Client: A loop glutamate, just ahead of a cysteine, sits amid the binding site on this ferredoxin from Ignavibacteriota.

The target sequence is: MPWIITRLCADCQDTACVKVCPVDCIYGLTVDDSNYRKQLFIHPEECINCAACEPECPWGAIFEDAATPEIFKEDIEINAKIFEAHPKEEFTTTPEPIKTHPSPEEIEENYKKWGYQK

The starting nanobody is: QVQLQESGGGVVGPGGSLRLACAFSGRTDGIKAEAWFRQTPGEERDFVAAIRRKYGTASYGDFVEGRFTITRDNAKNTVNLQMNFLKPEDTADYYCAALLSRPGKFGKMYWGQGTQVTVSS

The two are predicted to dock like this:
Amino acid sequence: MPWIITRLCADCQDTACVKVCPVDCIYGLTVDDSNYRKQLFIHPEECINCAACEPECPWGAIFEDAATPEIFKEDIEINAKIFEAHPKEEFTTTPEPIKTHPSPEEIEENYKKWGYQK
Amino acid sequence: QVQLQESGGGVVGPGGSLRLACAFSGRTDGIKAEAWFRQTPGEERDFVAAIRRKYGTASYGDFVEGRFTITRDNAKNTVNLQMNFLKPEDTADYYCAALLSRPGKFGKMYWGQGTQVTVSS
């Protein structure tokens, strides 16, 4: 079962998950495409299902496919489709962080933004 | 194509040790990482350990609990899994794998044939 990054990562991008991926399969898109949120994505065919990334995200944005909350089910397909829509040259494995070390209030505000109940 | 061959499996008593080896041959340029997985009949493959080519950073599955060590020998083009304090629960087929990426392409996983480890109770 692949792991995926949901919209909880959008505009947050802590990037701690990147450092622990043993296969470097967590990517950021380096070009503008309004069909995709500004967030990180896990390549579904490169992922080895080690789960190392999930606890590293302070935003709680990373889920196993089968455990993905219902409101984020579409993010499963999006995580796969972006790699079909863009060539490898338009991705980086060294994305710039946006919001690191969020406070509990910042995390709760992000949950409310997407209607997510943990 | 890259070819992967495991060796070092066998039968050992509880608390014993085994050292698995994976030899890589053929087209090995572009390997991003090497890994070990294990599988028992009727179950999905479980992640055991991986070592990243960049920086040589190792990662382990939670059940390993410090008992296994993955190392790479670049001169011999092998990756080894030292397994200590083996338990009956460690009985499985052990597979090595490599994630290989050609320039401009996302990576593909290549698998060995597996080597059986049996820990008698």

How do they meet?

Consultant: All structures and outcomes here are computed, not measured, and numbering is sequential along each chain, not an antibody scheme. That glutamate is the target's Glu46, in a site made mostly of loops. The binder's Lys32 forms a salt bridge with it, Gly107 makes a backbone hydrogen bond to it, and Leu99 and Phe106 rest against it. Nearby, the binder's Arg52 pairs with the target's Asp24, while its framework phenylalanines cover the target's Ile48.

Client: What does lysine 105 to proline do, in CDR3?

Consultant: Predicted affinity decreases sharply. The binder's Lys105 makes a backbone hydrogen bond to the target's Lys88, whereas proline only grazes that residue. Its neighbor Arg102 picks up a similar bond, evidently without compensating. Proline's ring probably restricts a backbone shape the loop needs.

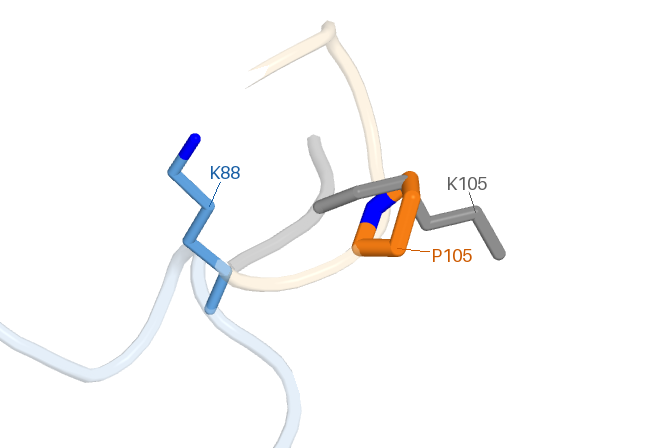
Lysine 105 to proline beside the target's Lys88, with the old side chain gray, the new one orange and target residues blue. Each close-up shows one of several predicted models, with close polar atoms joined by dashes; a bond that most other predictions lack is treated as absent in the text.

Client: And lysine 32 to tyrosine, in CDR1?

Consultant: The mutant ranks about level with the parent sequence, which stays. Lysine bridges to the target's Glu46 and hydrogen bonds to Tyr27 and the backbone of Val23 and Asp24. Tyrosine merely brushes Val23 and Glu46. A new bond from the binder's Glu44 to the target's Met1 backbone may offset the loss.

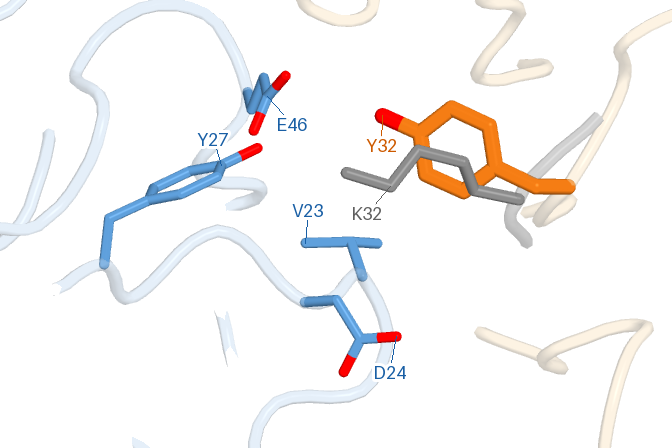
Lysine 32 to tyrosine near the target's Val23, Asp24, Tyr27 and Glu46.

Client: What about alanine 33 to valine with serine 101 to arginine?

Consultant: This is a better predicted binder and becomes the parent sequence. In CDR1, valine sits against the target's Val23, as alanine does. In CDR3, serine's hydrogen bond to the target's Lys88 goes, and arginine takes over Lys32's bonds to Glu46 and the backbone of Val23 and Asp24, despite lying near the positive Lys88. A long cation plausibly suits this acidic patch, but neither edit can be credited separately.

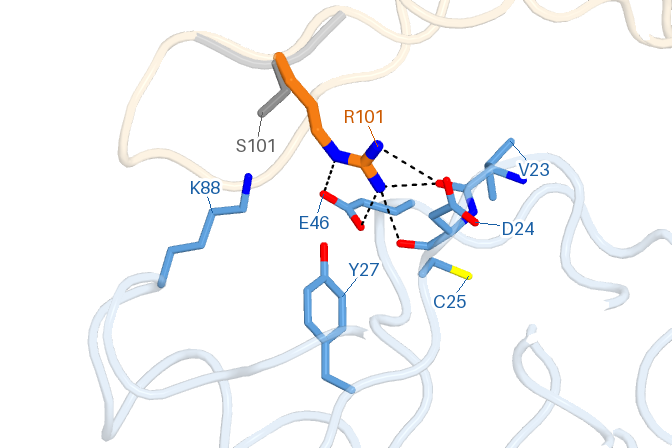
Serine 101 to arginine with the target's Val23, Asp24, Glu46 and Lys88.

Client: How does lysine 105 to glutamate fare?

Consultant: Predicted affinity is essentially unchanged, so the edit is not kept. In this parent sequence, Lys105 only skims the target's Lys88, and glutamate does likewise. Charge here seems to matter less than backbone shape.

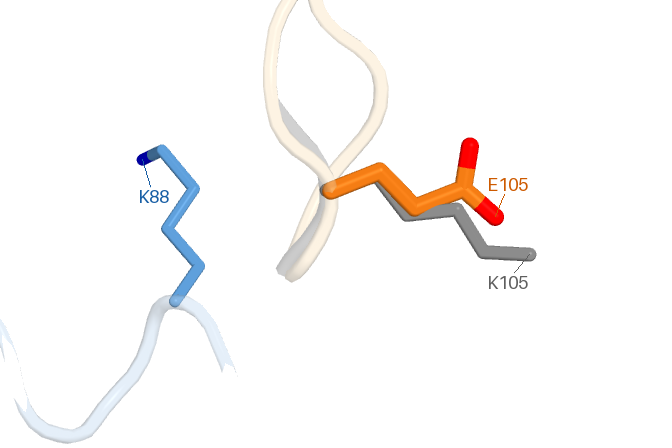
Lysine 105 to glutamate beside the target's Lys88.

Client: And glycine 107 to alanine, in CDR3?

Consultant: The calculation strongly disfavors it. Alanine keeps the backbone bond to the target's Glu46 and adds side-chain contact with it, but the binder's Arg101 loses its bonds to Val23, Asp24 and Glu46. Even a methyl group may crowd this spot.

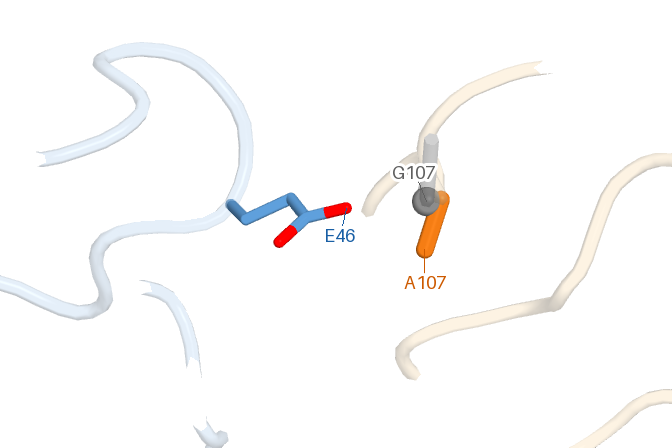
Glycine 107 to alanine beside the target's Glu46.

Client: What comes of arginine 52 to alanine with arginine 101 to glycine?

Consultant: The mutant is a much poorer predicted binder. In CDR2, Arg52 bridges to the target's Asp24, bonds to the Cys21 backbone and leans on Pro22, while alanine hardly reaches Pro22. Glycine makes none of Arg101's contacts. The binder's Lys54 pairs with Asp24 instead, apparently too little to replace the arginines, whose separate shares are unclear.

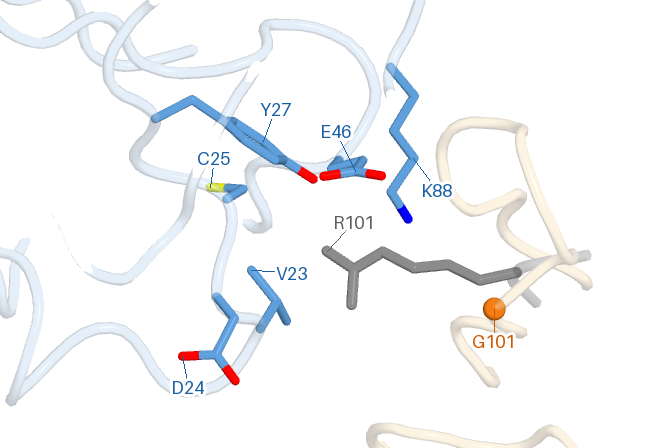
Arginine 101 to glycine near the target's Val23, Asp24, Glu46 and Lys88.

Client: And phenylalanine 106 to tyrosine with glycine 107 to asparagine?

Consultant: It ranks far lower. In the parent sequence, CDR3's Phe106 nestles among the target's Tyr27, His43, Glu46, Phe83, Lys88 and Phe91. The mutant cannot be placed reliably, so its contacts are unknown. The added hydroxyl could be unwelcome in that pocket, or asparagine could be too large beside Glu46.

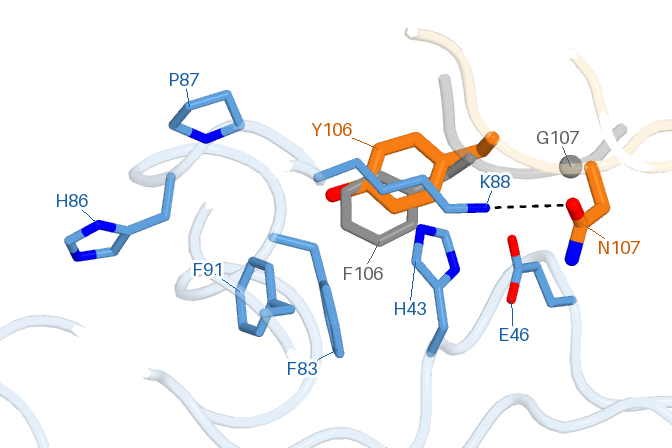
Phenylalanine 106 to tyrosine and glycine 107 to asparagine, with the target's His43, Glu46, Phe83, Lys88 and Phe91.

Client: What about arginine 101 to phenylalanine with phenylalanine 106 to lysine?

Consultant: Predicted affinity is far lower, and again no dependable binding arrangement emerges. Phenylalanine cannot reproduce arginine's salt bridge to the target's Glu46, and lysine would bring a charge into a largely aromatic pocket. Either could be responsible.

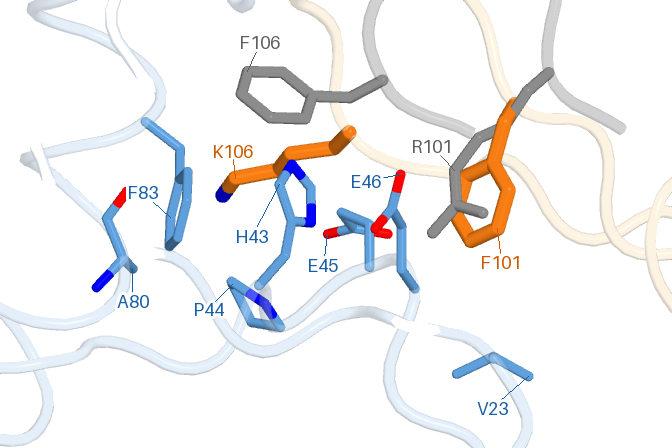
Arginine 101 to phenylalanine and phenylalanine 106 to lysine, laid onto the parent sequence's pose near the target's Val23, His43, Glu46 and Phe83.

Client: How does arginine 52 to proline fare?

Consultant: Predicted affinity decreases steeply. The bonds to the target's Asp24 and Cys21 vanish, leaving a glancing touch on Pro22, and the binder's Arg101 loses its bonds too. This points to a real role for Arg52, though proline may also distort CDR2.

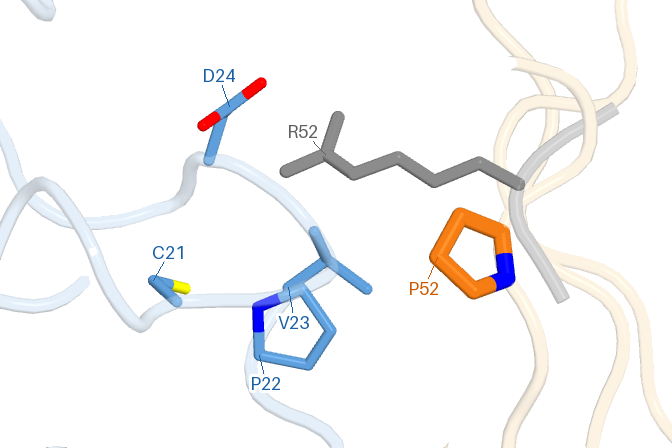
Arginine 52 to proline with the target's Cys21, Pro22, Val23 and Asp24.

Client: And glycine 104 to glutamate, in CDR3?

Consultant: The mutant ranks lower. Glycine scarcely meets the target's Lys88, while glutamate puts a negative charge near the target's Glu89. Repulsion is a likely cost, as is losing glycine's flexibility.

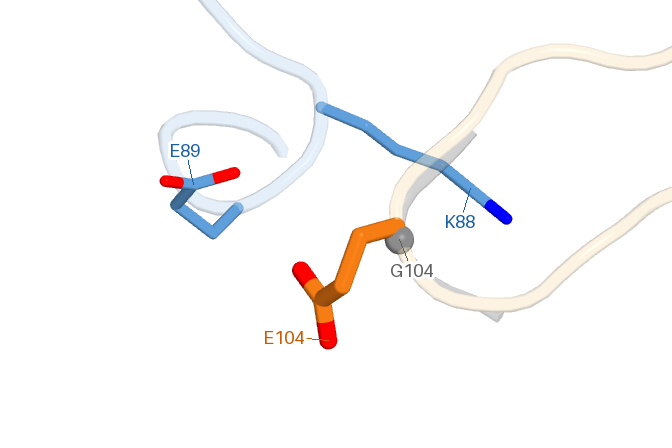
Glycine 104 to glutamate near the target's Lys88 and Glu89.

Client: What about glycine 104 to tyrosine with lysine 105 to aspartate?

Consultant: The pair is disfavored by the calculation. Tyrosine gains contact with the target's Glu89, and aspartate, like lysine, only brushes Lys88. Since both replacements of Gly104 fall short, the loop may need glycine there, although aspartate could contribute here.

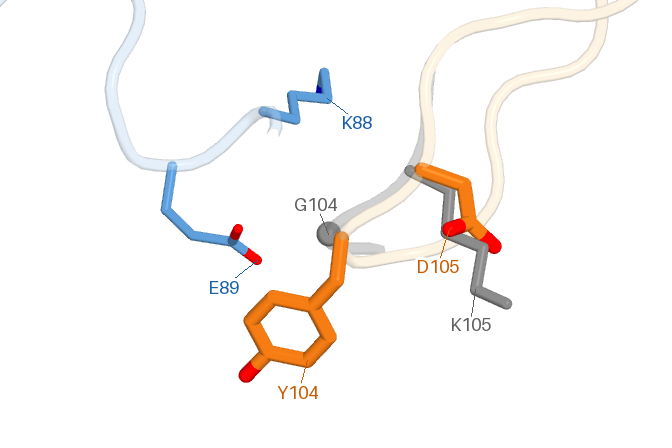
Glycine 104 to tyrosine and lysine 105 to aspartate, near the target's Lys88 and Glu89.

Client: What does lysine 32 to tyrosine do in the present parent sequence?

Consultant: Predicted affinity increases, and this mutant becomes the parent sequence. With Val33 and Arg101 present, Lys32 has no stable target contact, so replacing it presumably costs less than before. The contacts don't explain the gain, however. Tyrosine only grazes the target's Val23 and Glu46, while the binder's Arg52 and Arg101 lose their bonds to the backbone of Cys21 and Val23, respectively.

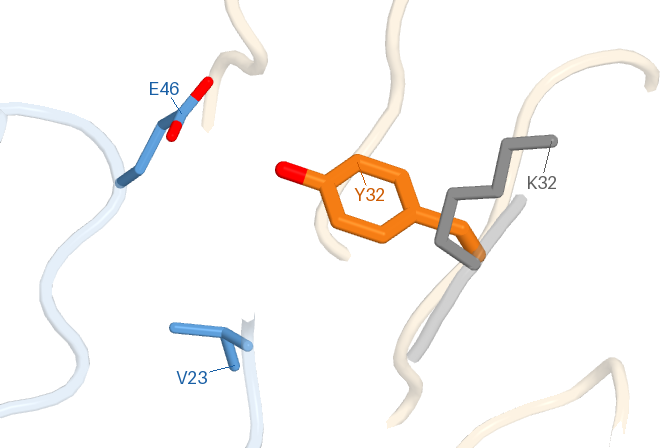
Lysine 32 to tyrosine beside the target's Val23 and Glu46.

Client: And leucine 99 to methionine, in CDR3?

Consultant: It is a poorer predicted binder. Leucine lies against the target's Val23 and Glu46, but methionine keeps only Glu46. The binder's Tyr32 engages Val23 more closely, while Lys105 loses the backbone bond it has to Lys88 in the parent sequence. Branched leucine may fit this space better than a flexible chain.

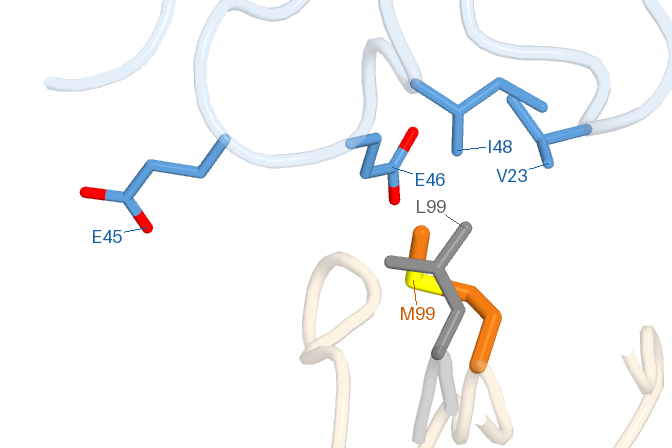
Leucine 99 to methionine with the target's Val23, Glu45, Glu46 and Ile48.

Client: What about leucine 99 to methionine with glycine 107 to alanine?

Consultant: Predicted affinity is lower. Methionine now reaches both Val23 and Glu46 on the target, so missing Val23 cannot be its whole problem. Alanine adds contact with Glu46, while the binder's Glu44 no longer rests on the target's Met1. These contacts offer no clear cause.

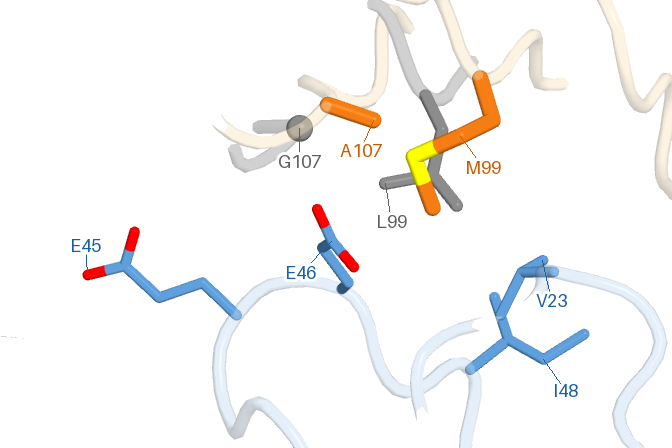
Leucine 99 to methionine and glycine 107 to alanine, near the target's Val23, Glu46 and Ile48.

Client: And glycine 107 to alanine alone, in this parent sequence?

Consultant: It ranks lower, though the drop is smaller than before. The backbone bond to the target's Glu46 survives, the methyl group presses on that residue, and the binder's Tyr32 gains a bond to the Val23 backbone. No contact is lost, so crowding or backbone strain is only a guess.

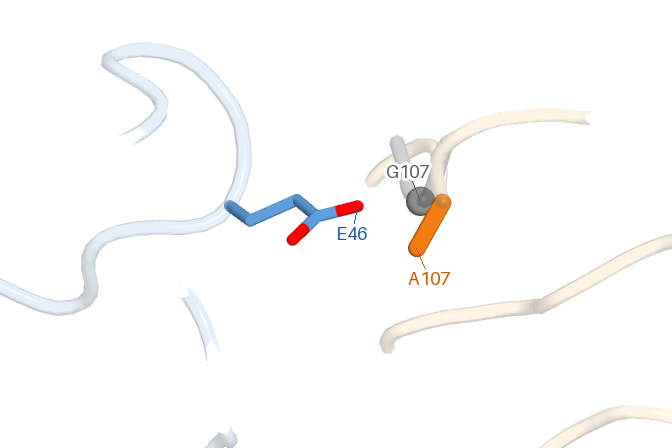
Glycine 107 to alanine against the target's Glu46.

Client: How does tyrosine 55 to glutamate fare with glycine 107 to alanine?

Consultant: Predicted affinity holds about steady, and the parent sequence stays. Alanine again meets the target's Glu46, while the binder's Leu99 loses touch with it. Glutamate appears to offset alanine's cost, but the contacts don't show how, as neither residue at this CDR2 position holds on to the target.

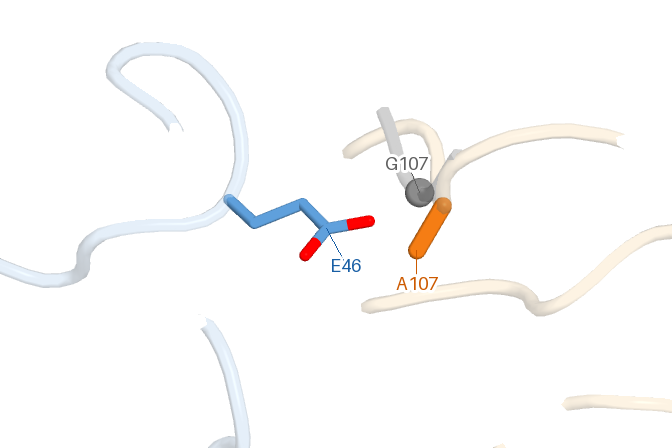
Glycine 107 to alanine, in the mutant that also carries Glu55, beside the target's Glu46.

Client: And phenylalanine 106 to glutamate?

Consultant: The calculation disfavors it heavily, and the mutant has no trustworthy placement. This single edit removes the ring that fills the target's aromatic pocket and would put a negative charge near Glu46. Both probably hurt.

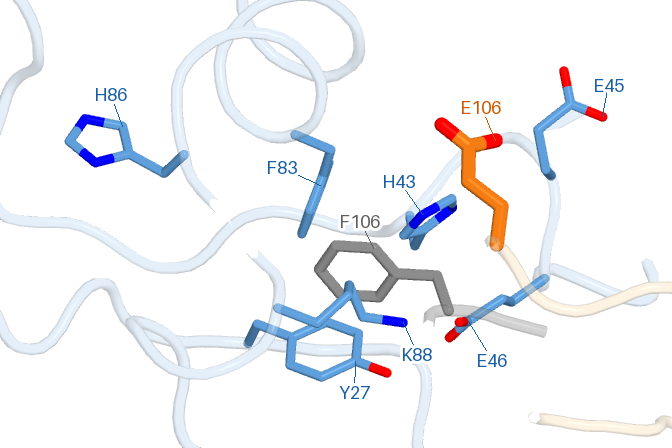
Phenylalanine 106 to glutamate among the target's Tyr27, His43, Glu46, Phe83 and Lys88.

Client: Which design ranks highest overall?

Consultant: The one carrying lysine 32 to tyrosine, alanine 33 to valine and serine 101 to arginine. It is a far better predicted binder than the start, with a confidently modelled interface.

Its sequence is: QVQLQESGGGVVGPGGSLRLACAFSGRTDGIYVEAWFRQTPGEERDFVAAIRRKYGTASYGDFVEGRFTITRDNAKNTVNLQMNFLKPEDTADYYCAALLRRPGKFGKMYWGQGTQVTVSS

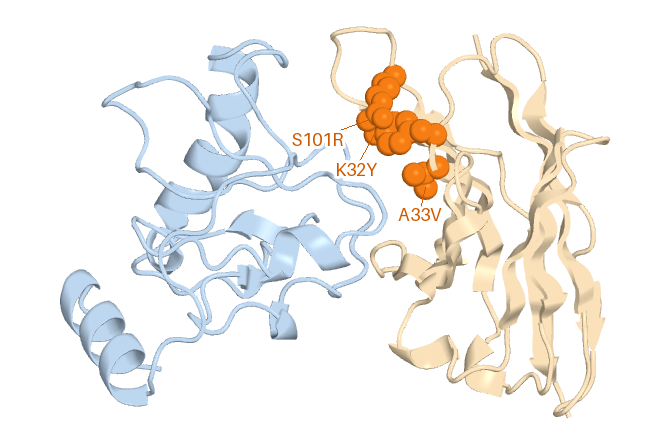
The whole final complex, with the target pale blue, the binder pale orange and side chains that differ from the start as orange spheres.

Client: What does this target want from a binder?

Consultant: The predictions favor phenylalanine at binder position 106, in the pocket lined by the target's Tyr27, His43, Phe83 and Phe91, and arginine at 52, paired with the target's Asp24. They prefer leucine to methionine at 99, against Val23 and Glu46, and glycine at 104 and 107, where the latter's backbone bonds to Glu46. Framework Phe37 and Phe47 cover the target's Ile48, though no mutant tests them.

Valine at 33 and arginine at 101 are favored as a pair, and tyrosine at 32 is favored once they are present. Arg101's early bonds do not persist in the final model, so its role is uncertain. The calculation disfavors charge at 106, proline at 52 or 105, and glutamate at 104, beside the target's Glu89. Extra contact alone is no assurance of higher predicted affinity.